User: The target is a bacterial winged helix-turn-helix domain-containing protein.

Target sequence: MTDTIGQSAGKIWQFLNDNGATSVSKISTETGLNKNDVQRALGWLAREDKISIELKNGRTESISLIE

Starting antibody Fv, numbered sequentially along each chain: VH: QVQLVQSGAEVKKPGASVKVSCKGSGYTDLFVIYHWVRQAPGQRLEWIGTILRLDGEAKYNQKFKGRVTLTVDISASTAYMELSSLRSEDTAVYYCARQRARHALDIWGQGTLVTVSS VL: DVVMTQSPLSLPVTPGEPASISCRSSQSLLFSNGISLLNWYLQKPGQSPQLLIYGASNRFSGVPDRFSGSGSGTDFTLKISRVEAEDVGVYYCMQSLKTPYTFGQGTKVEIK

In silico complex, binder last:
């Protein structure tokens, strides 16, 4: 389970490290991961306390790394 | 305590290759970027490349692309830098360093002197 | 490549006096979160570099509060409010926004 999710998490983590706070849609477009895979990997990263999620009007607006 | 310990000094002839190891300890986090940086005598620090521990994806300074290969062994907690086709101007101290999300090199290895001479 | 330029390159100081080091980048270092990705390192004689300041103005853990960083975009300053003997060495700025990541020439701080 973690191998596929872990690979996507690595791509997303490195993308956020390089580009800063970014929307789910842009993450999907730029990494080539489909949105379902992005959401699963974001869940993993959030579980590991590696990302912060900013909401606007109850919707996810941006994802950023935390230490 | 977190530290990076590098392999010992190397003396090489022009045309040879060198592989420097960098063993991390005190940390199990996979979201770590290892940087490689060198310092030739009397010169400024020069960035060589990075590798993400989690997936082994590397980025290279184009100056070294084709001659440098970065790898990581997760189970051994060790990053490696191999530099091939060595020249006398590659004589330098080679450092590994750790980055996390702050875009800064917070832990540095002790450095590995590589001397290239005929 | 982003060119990093430090001044002065040599800075003799008397202990207890302030010191100031300038770093200028050829391109803006402003990241998407509003923070400039500019770091300061000290390389003491015979040692590896050590992190002092990250994100232009944030002191790294364990760094004395006599060290402070400021600036944004392209112009940055490291200040030491009261230089101590242990502060001697070469100070480097580094940009970590765009590959290849690049360092300044270094500023050698020494006791006169």
């Amino acid at each position: 389970m973690t191998d596929t999710i872990g690979q996507s998490a690595g791509k997303i983590w490195q993308f956020l490290n390089d580009n800063g706070a970014t929307s789910v849609s842009k993450i999907s477009t730029e990494t080539g991961l489909n949105k379902n895979d992005v959401q699963r990997a974001l869940g993993w990263l959030a579980r590991e306390d590696k990302i912060s999620i900013e909401l606007k009007n109850g919707r996810t607006e941006s994802i950023s790394l935390i230490e | 305590q977190v530290q990076l310990v590098q392999s010992g000094a190397e003396v090489k002839k022009p045309g040879a290759s060198v592989k420097v190891s960098c063993k991390g300890s005190g940390y199990t986090d996979l979201f770590v970027i290892y940087h490689w940086v060198r310092q030739a005598p009397g010169q400024r620090l020069e960035w060589i490349g990075t590798i993400l521990r989690l997936d082994g994806e590397a980025k290279y300074n184009q100056k070294f692309k084709g001659r440098v290969t970065l790898t990581v062994d997760i189970s051994a907690s060790t990053a490696y830098m191999e530099l091939s086709s060595l020249r006398s101007e590659d004589t330098a101290v080679y450092y590994c360093a750790r980055q996390r999300a702050r875009h800064a090199l917070d832990i540095w290895g002790q450095g590995t002197l590589v001397t290239v001479s005929s | 490549d982003v060119v990093m330029t430090q001044s002065p390159l040599s800075l003799p100081v008397t202990p207890g006096e302030p010191a100031s080091i300038s770093c200028r980048s050829s391109q803006s270092l402003l990241f998407s979160n509003g923070i400039s990705l500019l770091n300061w390192y000290l390389q003491k004689p015979g040692q590896s570099p050590q992190l002092l300041i990250y994100g232009a103005s944030n002191r790294f853990s364990g760094v004395p509060d006599r060290f402070s960083g400021s600036g944004s975009g392209t112009d940055f300053t490291l200040k030491i409010s009261r230089v101590e003997a242990e502060d001697v060495g070469v100070y480097y700025c580094m940009q970590s926004l765009k590959t290849p990541y690049t360092f300044g020439q270094g500023t050698k701080v020494e006791i006169k």

Model: All structures and outcomes discussed here are computed predictions, with no experimental check behind them.

User: Report the expected binding outcome of light-chain F31K relative to the starting design, our baseline.

Model: Binding is likely to be greatly impaired. Light-chain F31, in CDR-L1, rests against target D18, N19 and G20, where a helix gives way to a loop. The lysine variant cannot be placed reliably on the target, so its contacts are unknown. A flexible, charged side chain probably replaces a flat ring poorly here, even with an acidic residue nearby. The baseline stays.

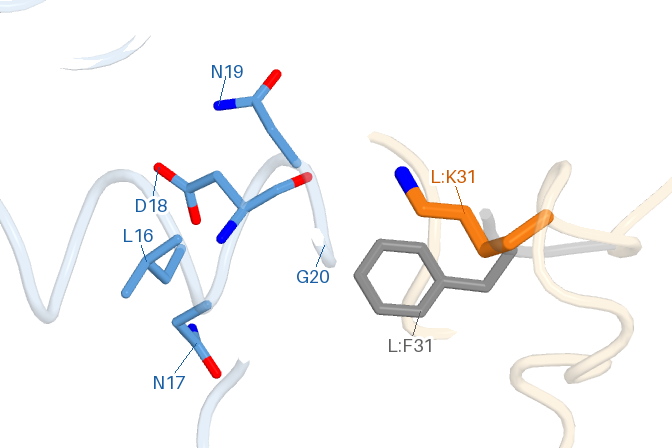
Light-chain F31K is laid onto the baseline pose beside target D18, N19 and G20, with the old side chain gray, the new one orange and the target's residues blue. In every panel, a dashed line is a polar contact in that particular model; the text counts only contacts that most of the models share.

User: Does heavy-chain F31I favour binding or disfavour it?

Model: The prediction is that it disfavours binding. This phenylalanine, in CDR-H1, nestles against target W13, L45 and K50. With isoleucine, no dependable binding arrangement emerges. Isoleucine is hydrophobic too, but smaller and branched near the backbone, which suggests that shape matters on this patch. Phenylalanine is kept.

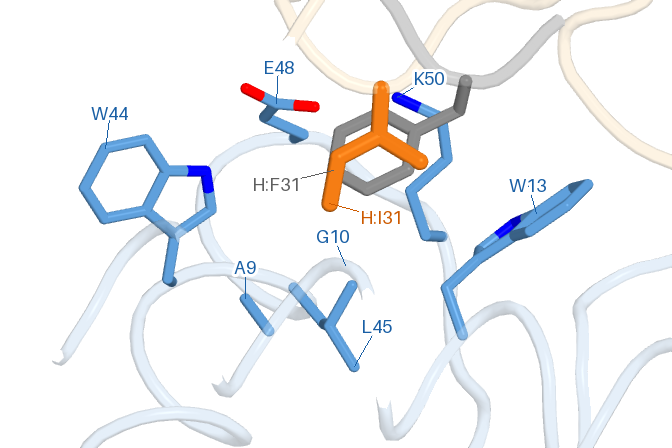
Heavy-chain F31I is shown with target W13, L45 and K50.

User: Would the heavy-chain D29Q variant bind the target better or worse than the baseline?

Model: Worse, as modelled. Heavy-chain D29, in CDR-H1, forms a salt bridge with target K50. The variant's placement is uncertain, but glutamine is neutral, so losing the charge pair is a plausible cost. Aspartate stays.

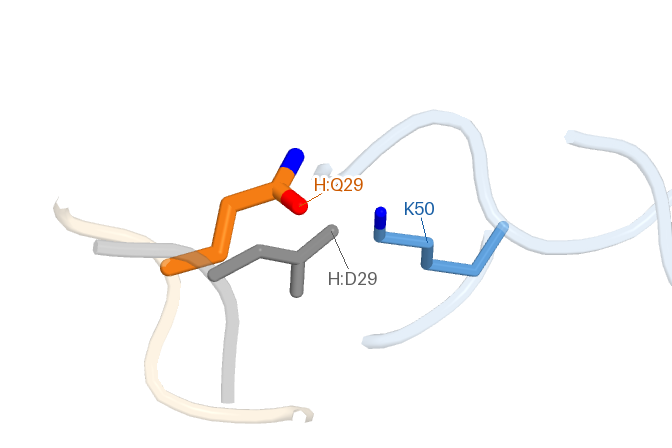
Heavy-chain D29Q is overlaid on the baseline pose next to target K50.

User: Tell me whether the heavy-chain A101Y variant gains or loses affinity for the target.

Model: It loses a great deal of predicted affinity. Heavy-chain A101, in CDR-H3, sits against L65 on a target strand. There is no trustworthy pose for the tyrosine variant. A spot that suits a methyl group may simply lack room for a phenol ring, and the substitution is dropped.

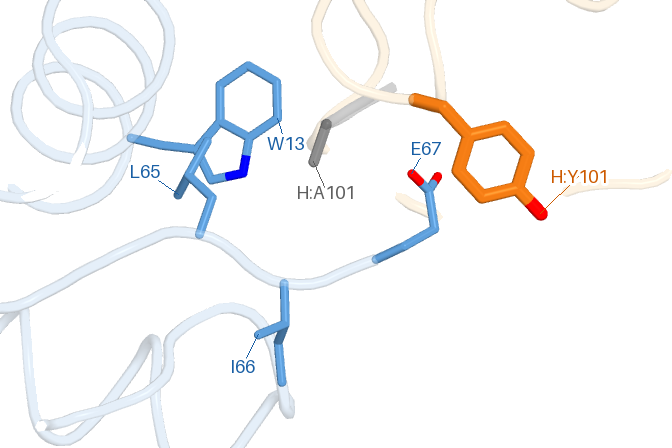
Heavy-chain A101Y is overlaid on the baseline pose near target W13, L65, I66 and E67.

User: What's heavy-chain I33L likely to do to binding?

Model: Likely enhance it. This CDR-H1 residue leans on target W13 both before and after the substitution. The two side chains are the same size, but leucine branches one carbon farther from the backbone and may fit the indole ring more comfortably. That is an inference, since the contact partner is unchanged. Heavy-chain I33L joins the baseline.

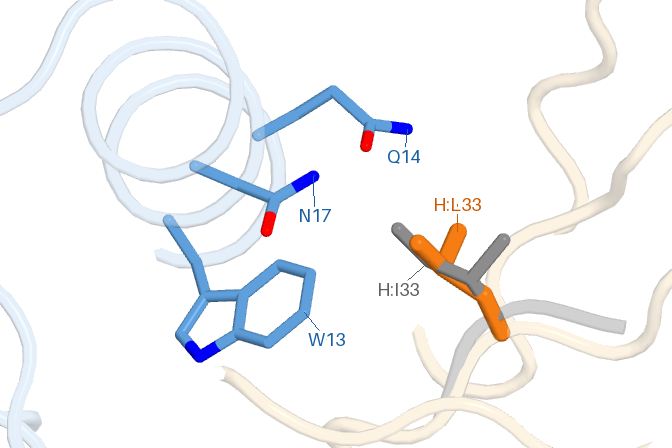
Heavy-chain I33L appears with target W13, Q14 and N17.

User: Say whether heavy-chain D55A hurts or helps binding to the target.

Model: Neither, by the prediction. Heavy-chain D55, in CDR-H2, only grazes target Q7, G10 and K11, and alanine makes no lasting contact. Elsewhere, heavy-chain F31 picks up target A9, while heavy-chain R100 loses its salt bridge to target E67. The aspartate seems to contribute little, and the baseline is unchanged.

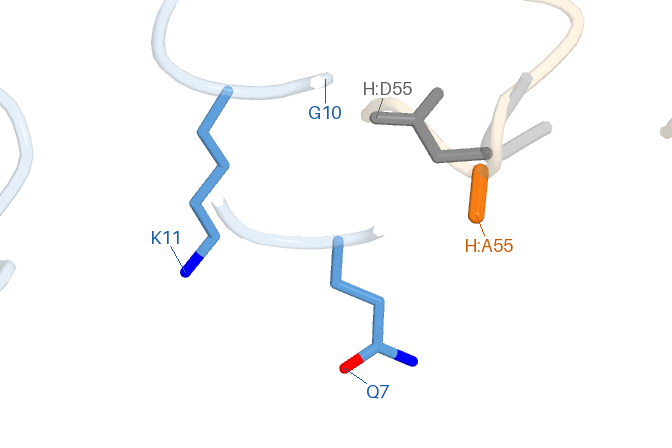
Heavy-chain D55A is shown near target Q7, G10 and K11.

User: What is the expected binding outcome of heavy-chain K59R relative to the baseline?

Model: Likely improved. The lysine, in CDR-H2, forms a salt bridge with target D18. Arginine preserves that pairing and, with its longer reach and broad guanidinium group, also lies against target Q14. Whether that extra contact accounts for the gain is uncertain. Heavy-chain K59R is carried forward alongside I33L.

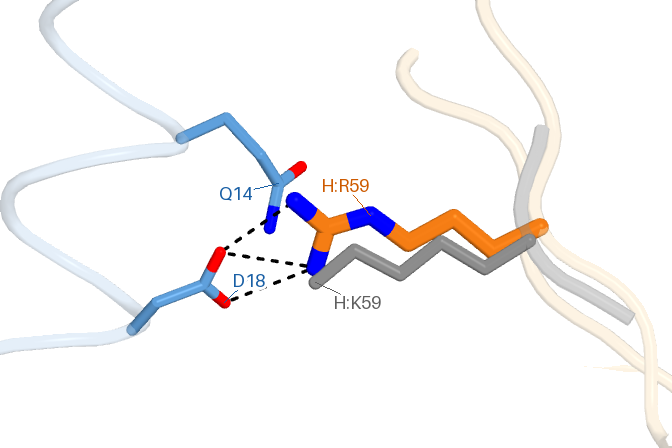
Heavy-chain K59R is drawn with target Q14 and D18.

User: Is binding favoured or disfavoured by heavy-chain F31H?

Model: Strongly disfavoured, according to the prediction. Histidine retains the phenylalanine's contacts with target W13 and L45 and adds a hydrogen bond to target E48, but gives up target K50. CDR-H3 changes too: heavy-chain A101 leaves target L65, and heavy-chain R100 loses its salt bridge to target E67 and ends up near the similarly charged target K50. The new hydrogen bond apparently cannot make up for a smaller, more polar ring and the accompanying disruption. The baseline stands.

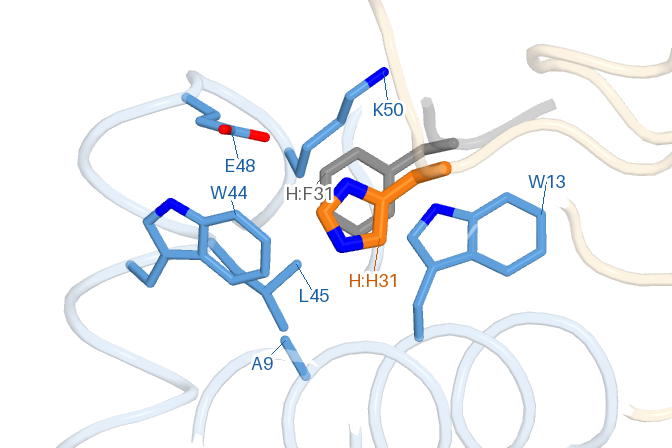
Heavy-chain F31H is shown among target W13, L45, E48 and K50.

User: Would heavy-chain R102K bind better or worse than the baseline?

Model: Neither; computed binding is about the same. In the current baseline, this CDR-H3 arginine lies against target E67. Lysine does so too and adds a backbone hydrogen bond to that residue. Either long, positive side chain seems acceptable beside the glutamate, and arginine is retained.

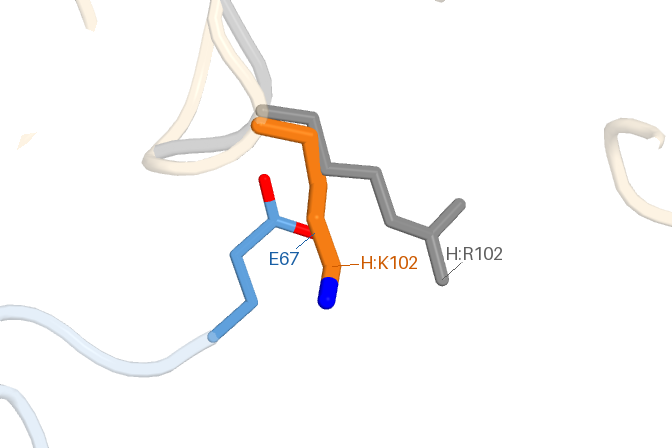
Heavy-chain R102K appears beside target E67.

User: Does the light-chain S32I variant gain or lose affinity?

Model: It is expected to lose affinity. Light-chain S32, in CDR-L1, hydrogen-bonds to the backbone of target N19. Isoleucine has no hydroxyl and instead rests on target G20, while heavy-chain F31 gains contact with target A9. The added packing seems a poor trade for the hydrogen bond, so serine stays.

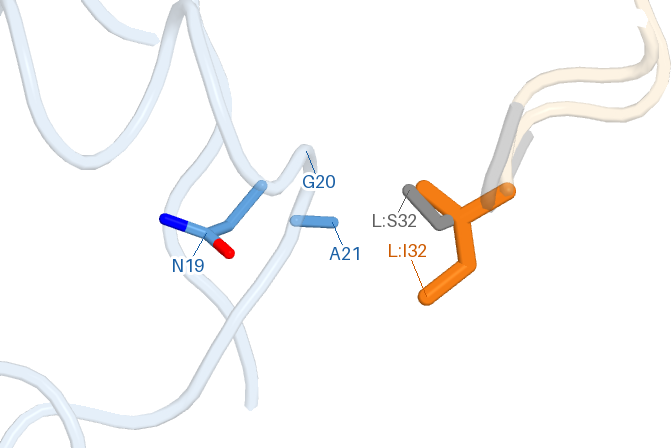
Light-chain S32I is shown with target N19, G20 and A21.

User: What's heavy-chain D29P likely to do to binding?

Model: Likely diminish it sharply. The salt bridge to target K50 disappears, and proline finds no stable contact of its own. The losses extend into CDR-H3, where heavy-chain R100 and R102 lose their interactions with target E67 and heavy-chain A101 comes off target L65. Besides removing the charge, proline restricts the backbone, which may reshape CDR-H1 and shift how the antibody sits. It is not adopted.

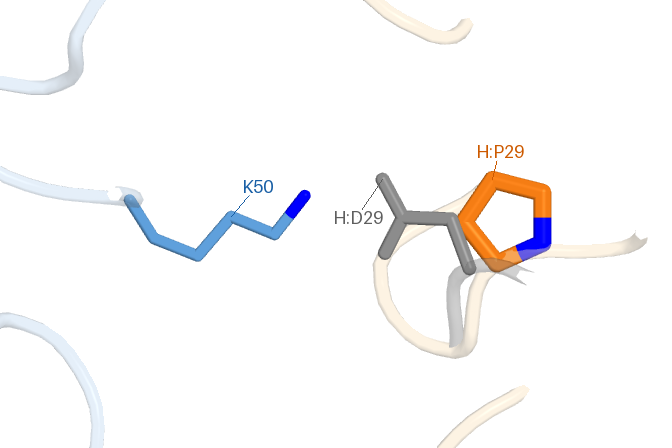
Heavy-chain D29P is drawn next to target K50.

User: Say whether heavy-chain H103Y hurts or helps.

Model: It hurts predicted binding badly. Heavy-chain H103, in CDR-H3, hydrogen-bonds to both the backbone and the side chain of target N17, whereas tyrosine merely brushes target E67. Heavy-chain Q99 also loses its hydrogen bond to target N17, and heavy-chain R100 its salt bridge to target E67, although heavy-chain R102 gains a backbone hydrogen bond to target N17. The larger ring probably cannot reproduce histidine's bonding geometry. Histidine is kept.

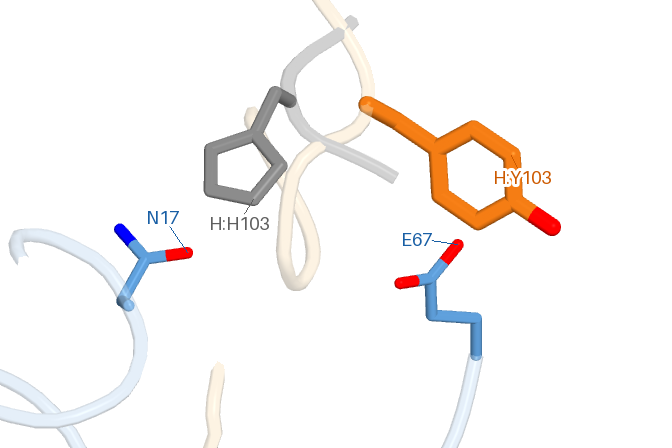
Heavy-chain H103Y is shown with target N17 and E67.

User: Report the expected outcome of light-chain F31S against the baseline.

Model: Binding is likely to be severely impaired. Phenylalanine covers target D18, N19 and G20, while serine has no consistent contact with the target. Taken with the lysine variant, this suggests that the end of that helix needs a broad surface laid over it. The baseline keeps its ring.

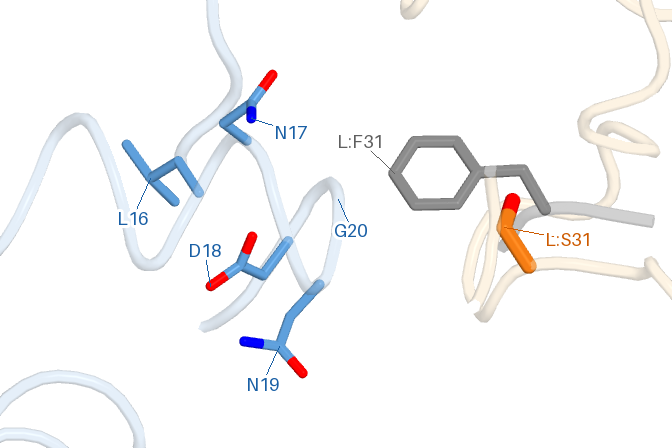
Light-chain F31S appears near target D18, N19 and G20.

User: Does heavy-chain H103P favour binding or disfavour it?

Model: It heavily disfavours modelled binding. Histidine's hydrogen bonds to target N17 vanish, and proline, which cannot donate any, has no persistent hold on the target. Both a larger and a smaller replacement fare poorly, pointing to histidine's particular polar contacts as the likely requirement. Nothing is carried forward.

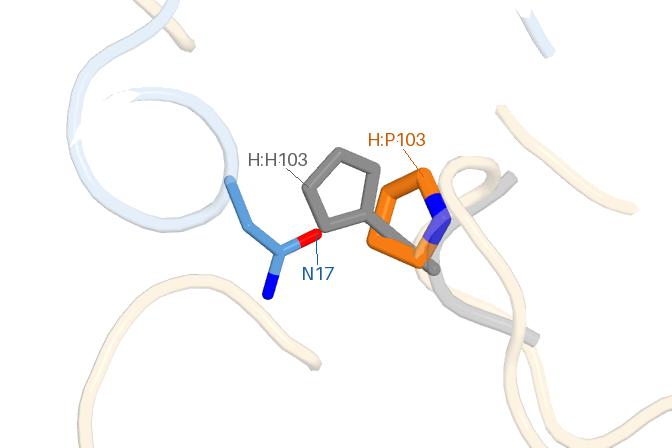
Heavy-chain H103P is drawn beside target N17.

User: Would the heavy-chain F31Y variant bind better or worse than the baseline?

Model: It is predicted to bind worse. Tyrosine keeps the contacts with target W13, L45 and K50, and it both touches and hydrogen-bonds to target E48. Those contacts alone do not explain the decline. One possibility is that stripping water from the polar groups costs more than the bond returns, which would also fit the histidine variant. Phenylalanine remains.

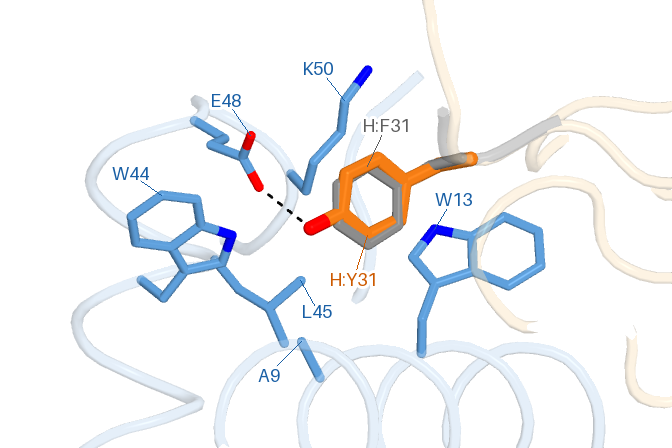
Heavy-chain F31Y is shown among target W13, L45, E48 and K50.

User: Tell me whether heavy-chain L54I gains or loses affinity.

Model: It gains affinity in the prediction. In the current baseline, this CDR-H2 leucine touches target A9. Isoleucine instead meets target G6 and W44, both in helices, and heavy-chain F31 takes up the contact with target A9. Branching closer to the backbone may let the two binder residues cover this nonpolar surface more fully. Heavy-chain L54I enters the baseline.

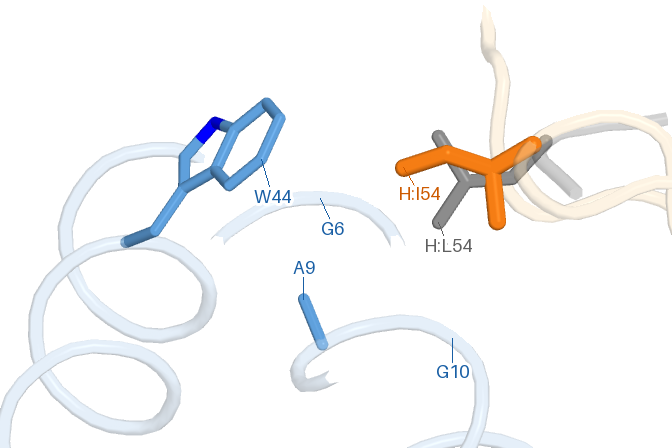
Heavy-chain L54I appears with target G6, A9, G10 and W44.

User: What's light-chain S32T likely to do to binding?

Model: Likely nothing. Threonine makes the same hydrogen bond to the backbone of target N19 as serine. Set beside the isoleucine variant, this suggests that a small branch is tolerated as long as the hydroxyl remains. The baseline keeps serine.

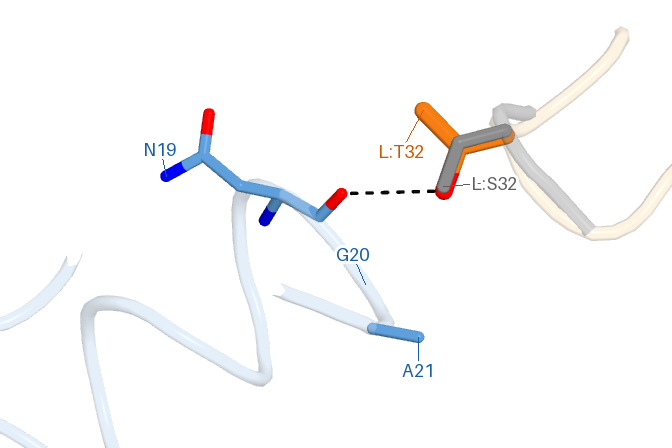
Light-chain S32T is drawn with target N19, G20 and A21.

User: Does heavy-chain R59N hurt or help binding?

Model: Neither, as computed. Arginine touches target Q14 and pairs with target D18, while asparagine makes no sustained contact. The contacts do not explain why arginine outperforms lysine yet only matches asparagine, though the two comparisons use different baselines. The salt bridge appears dispensable here, but arginine stays.

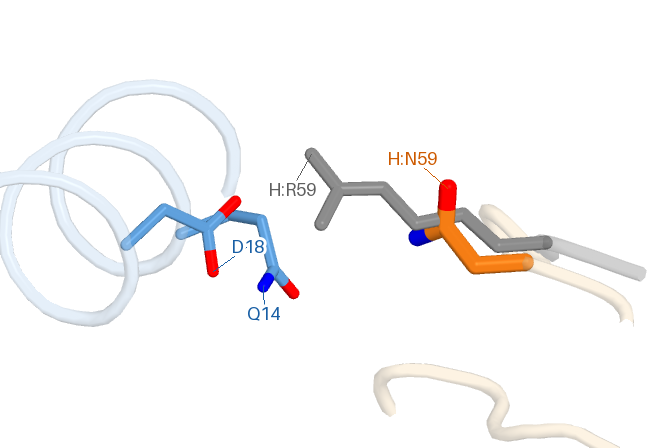
Heavy-chain R59N is shown near target Q14 and D18.

User: Which design is best overall?

Model: The one carrying heavy-chain I33L, L54I and K59R, with the light chain unchanged. It is predicted to bind far better than the starting design, and its interface is modelled with confidence.

Final sequence: VH: QVQLVQSGAEVKKPGASVKVSCKGSGYTDLFVLYHWVRQAPGQRLEWIGTILRIDGEARYNQKFKGRVTLTVDISASTAYMELSSLRSEDTAVYYCARQRARHALDIWGQGTLVTVSS VL: DVVMTQSPLSLPVTPGEPASISCRSSQSLLFSNGISLLNWYLQKPGQSPQLLIYGASNRFSGVPDRFSGSGSGTDFTLKISRVEAEDVGVYYCMQSLKTPYTFGQGTKVEIK

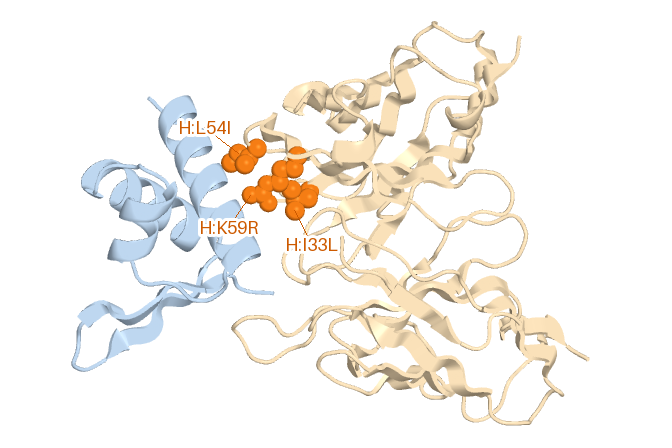
The whole final complex shows the target in pale blue and the binder in pale orange, with heavy-chain L33, I54 and R59 as orange spheres.

User: What does this target want from a binder?

Model: The predictions favour closely fitted nonpolar side chains around target W13. Heavy-chain F31 spans target A9, W13, L45 and K50, supported by heavy-chain L33 and L52 on target W13 and heavy-chain I54 on target G6 and W44. A second ring, light-chain F31, covers target D18 through G20.

They also favour specific polar partners: heavy-chain H103, accompanied by Q99, for target N17; an acidic heavy-chain D29 for target K50; and serine or threonine at light-chain position 32 for the backbone of target N19. Heavy-chain positions 55, 59 and 102 each tolerate an alternative, although arginine is preferred to lysine at 59.

They argue against replacing either phenylalanine or heavy-chain H103, putting a bulky ring at heavy-chain A101, removing the hydroxyl of light-chain S32, or exchanging heavy-chain D29 for a neutral residue, especially proline. An added hydrogen bond does not ensure better predicted binding, whereas moving a single branch on a hydrophobic side chain can improve it.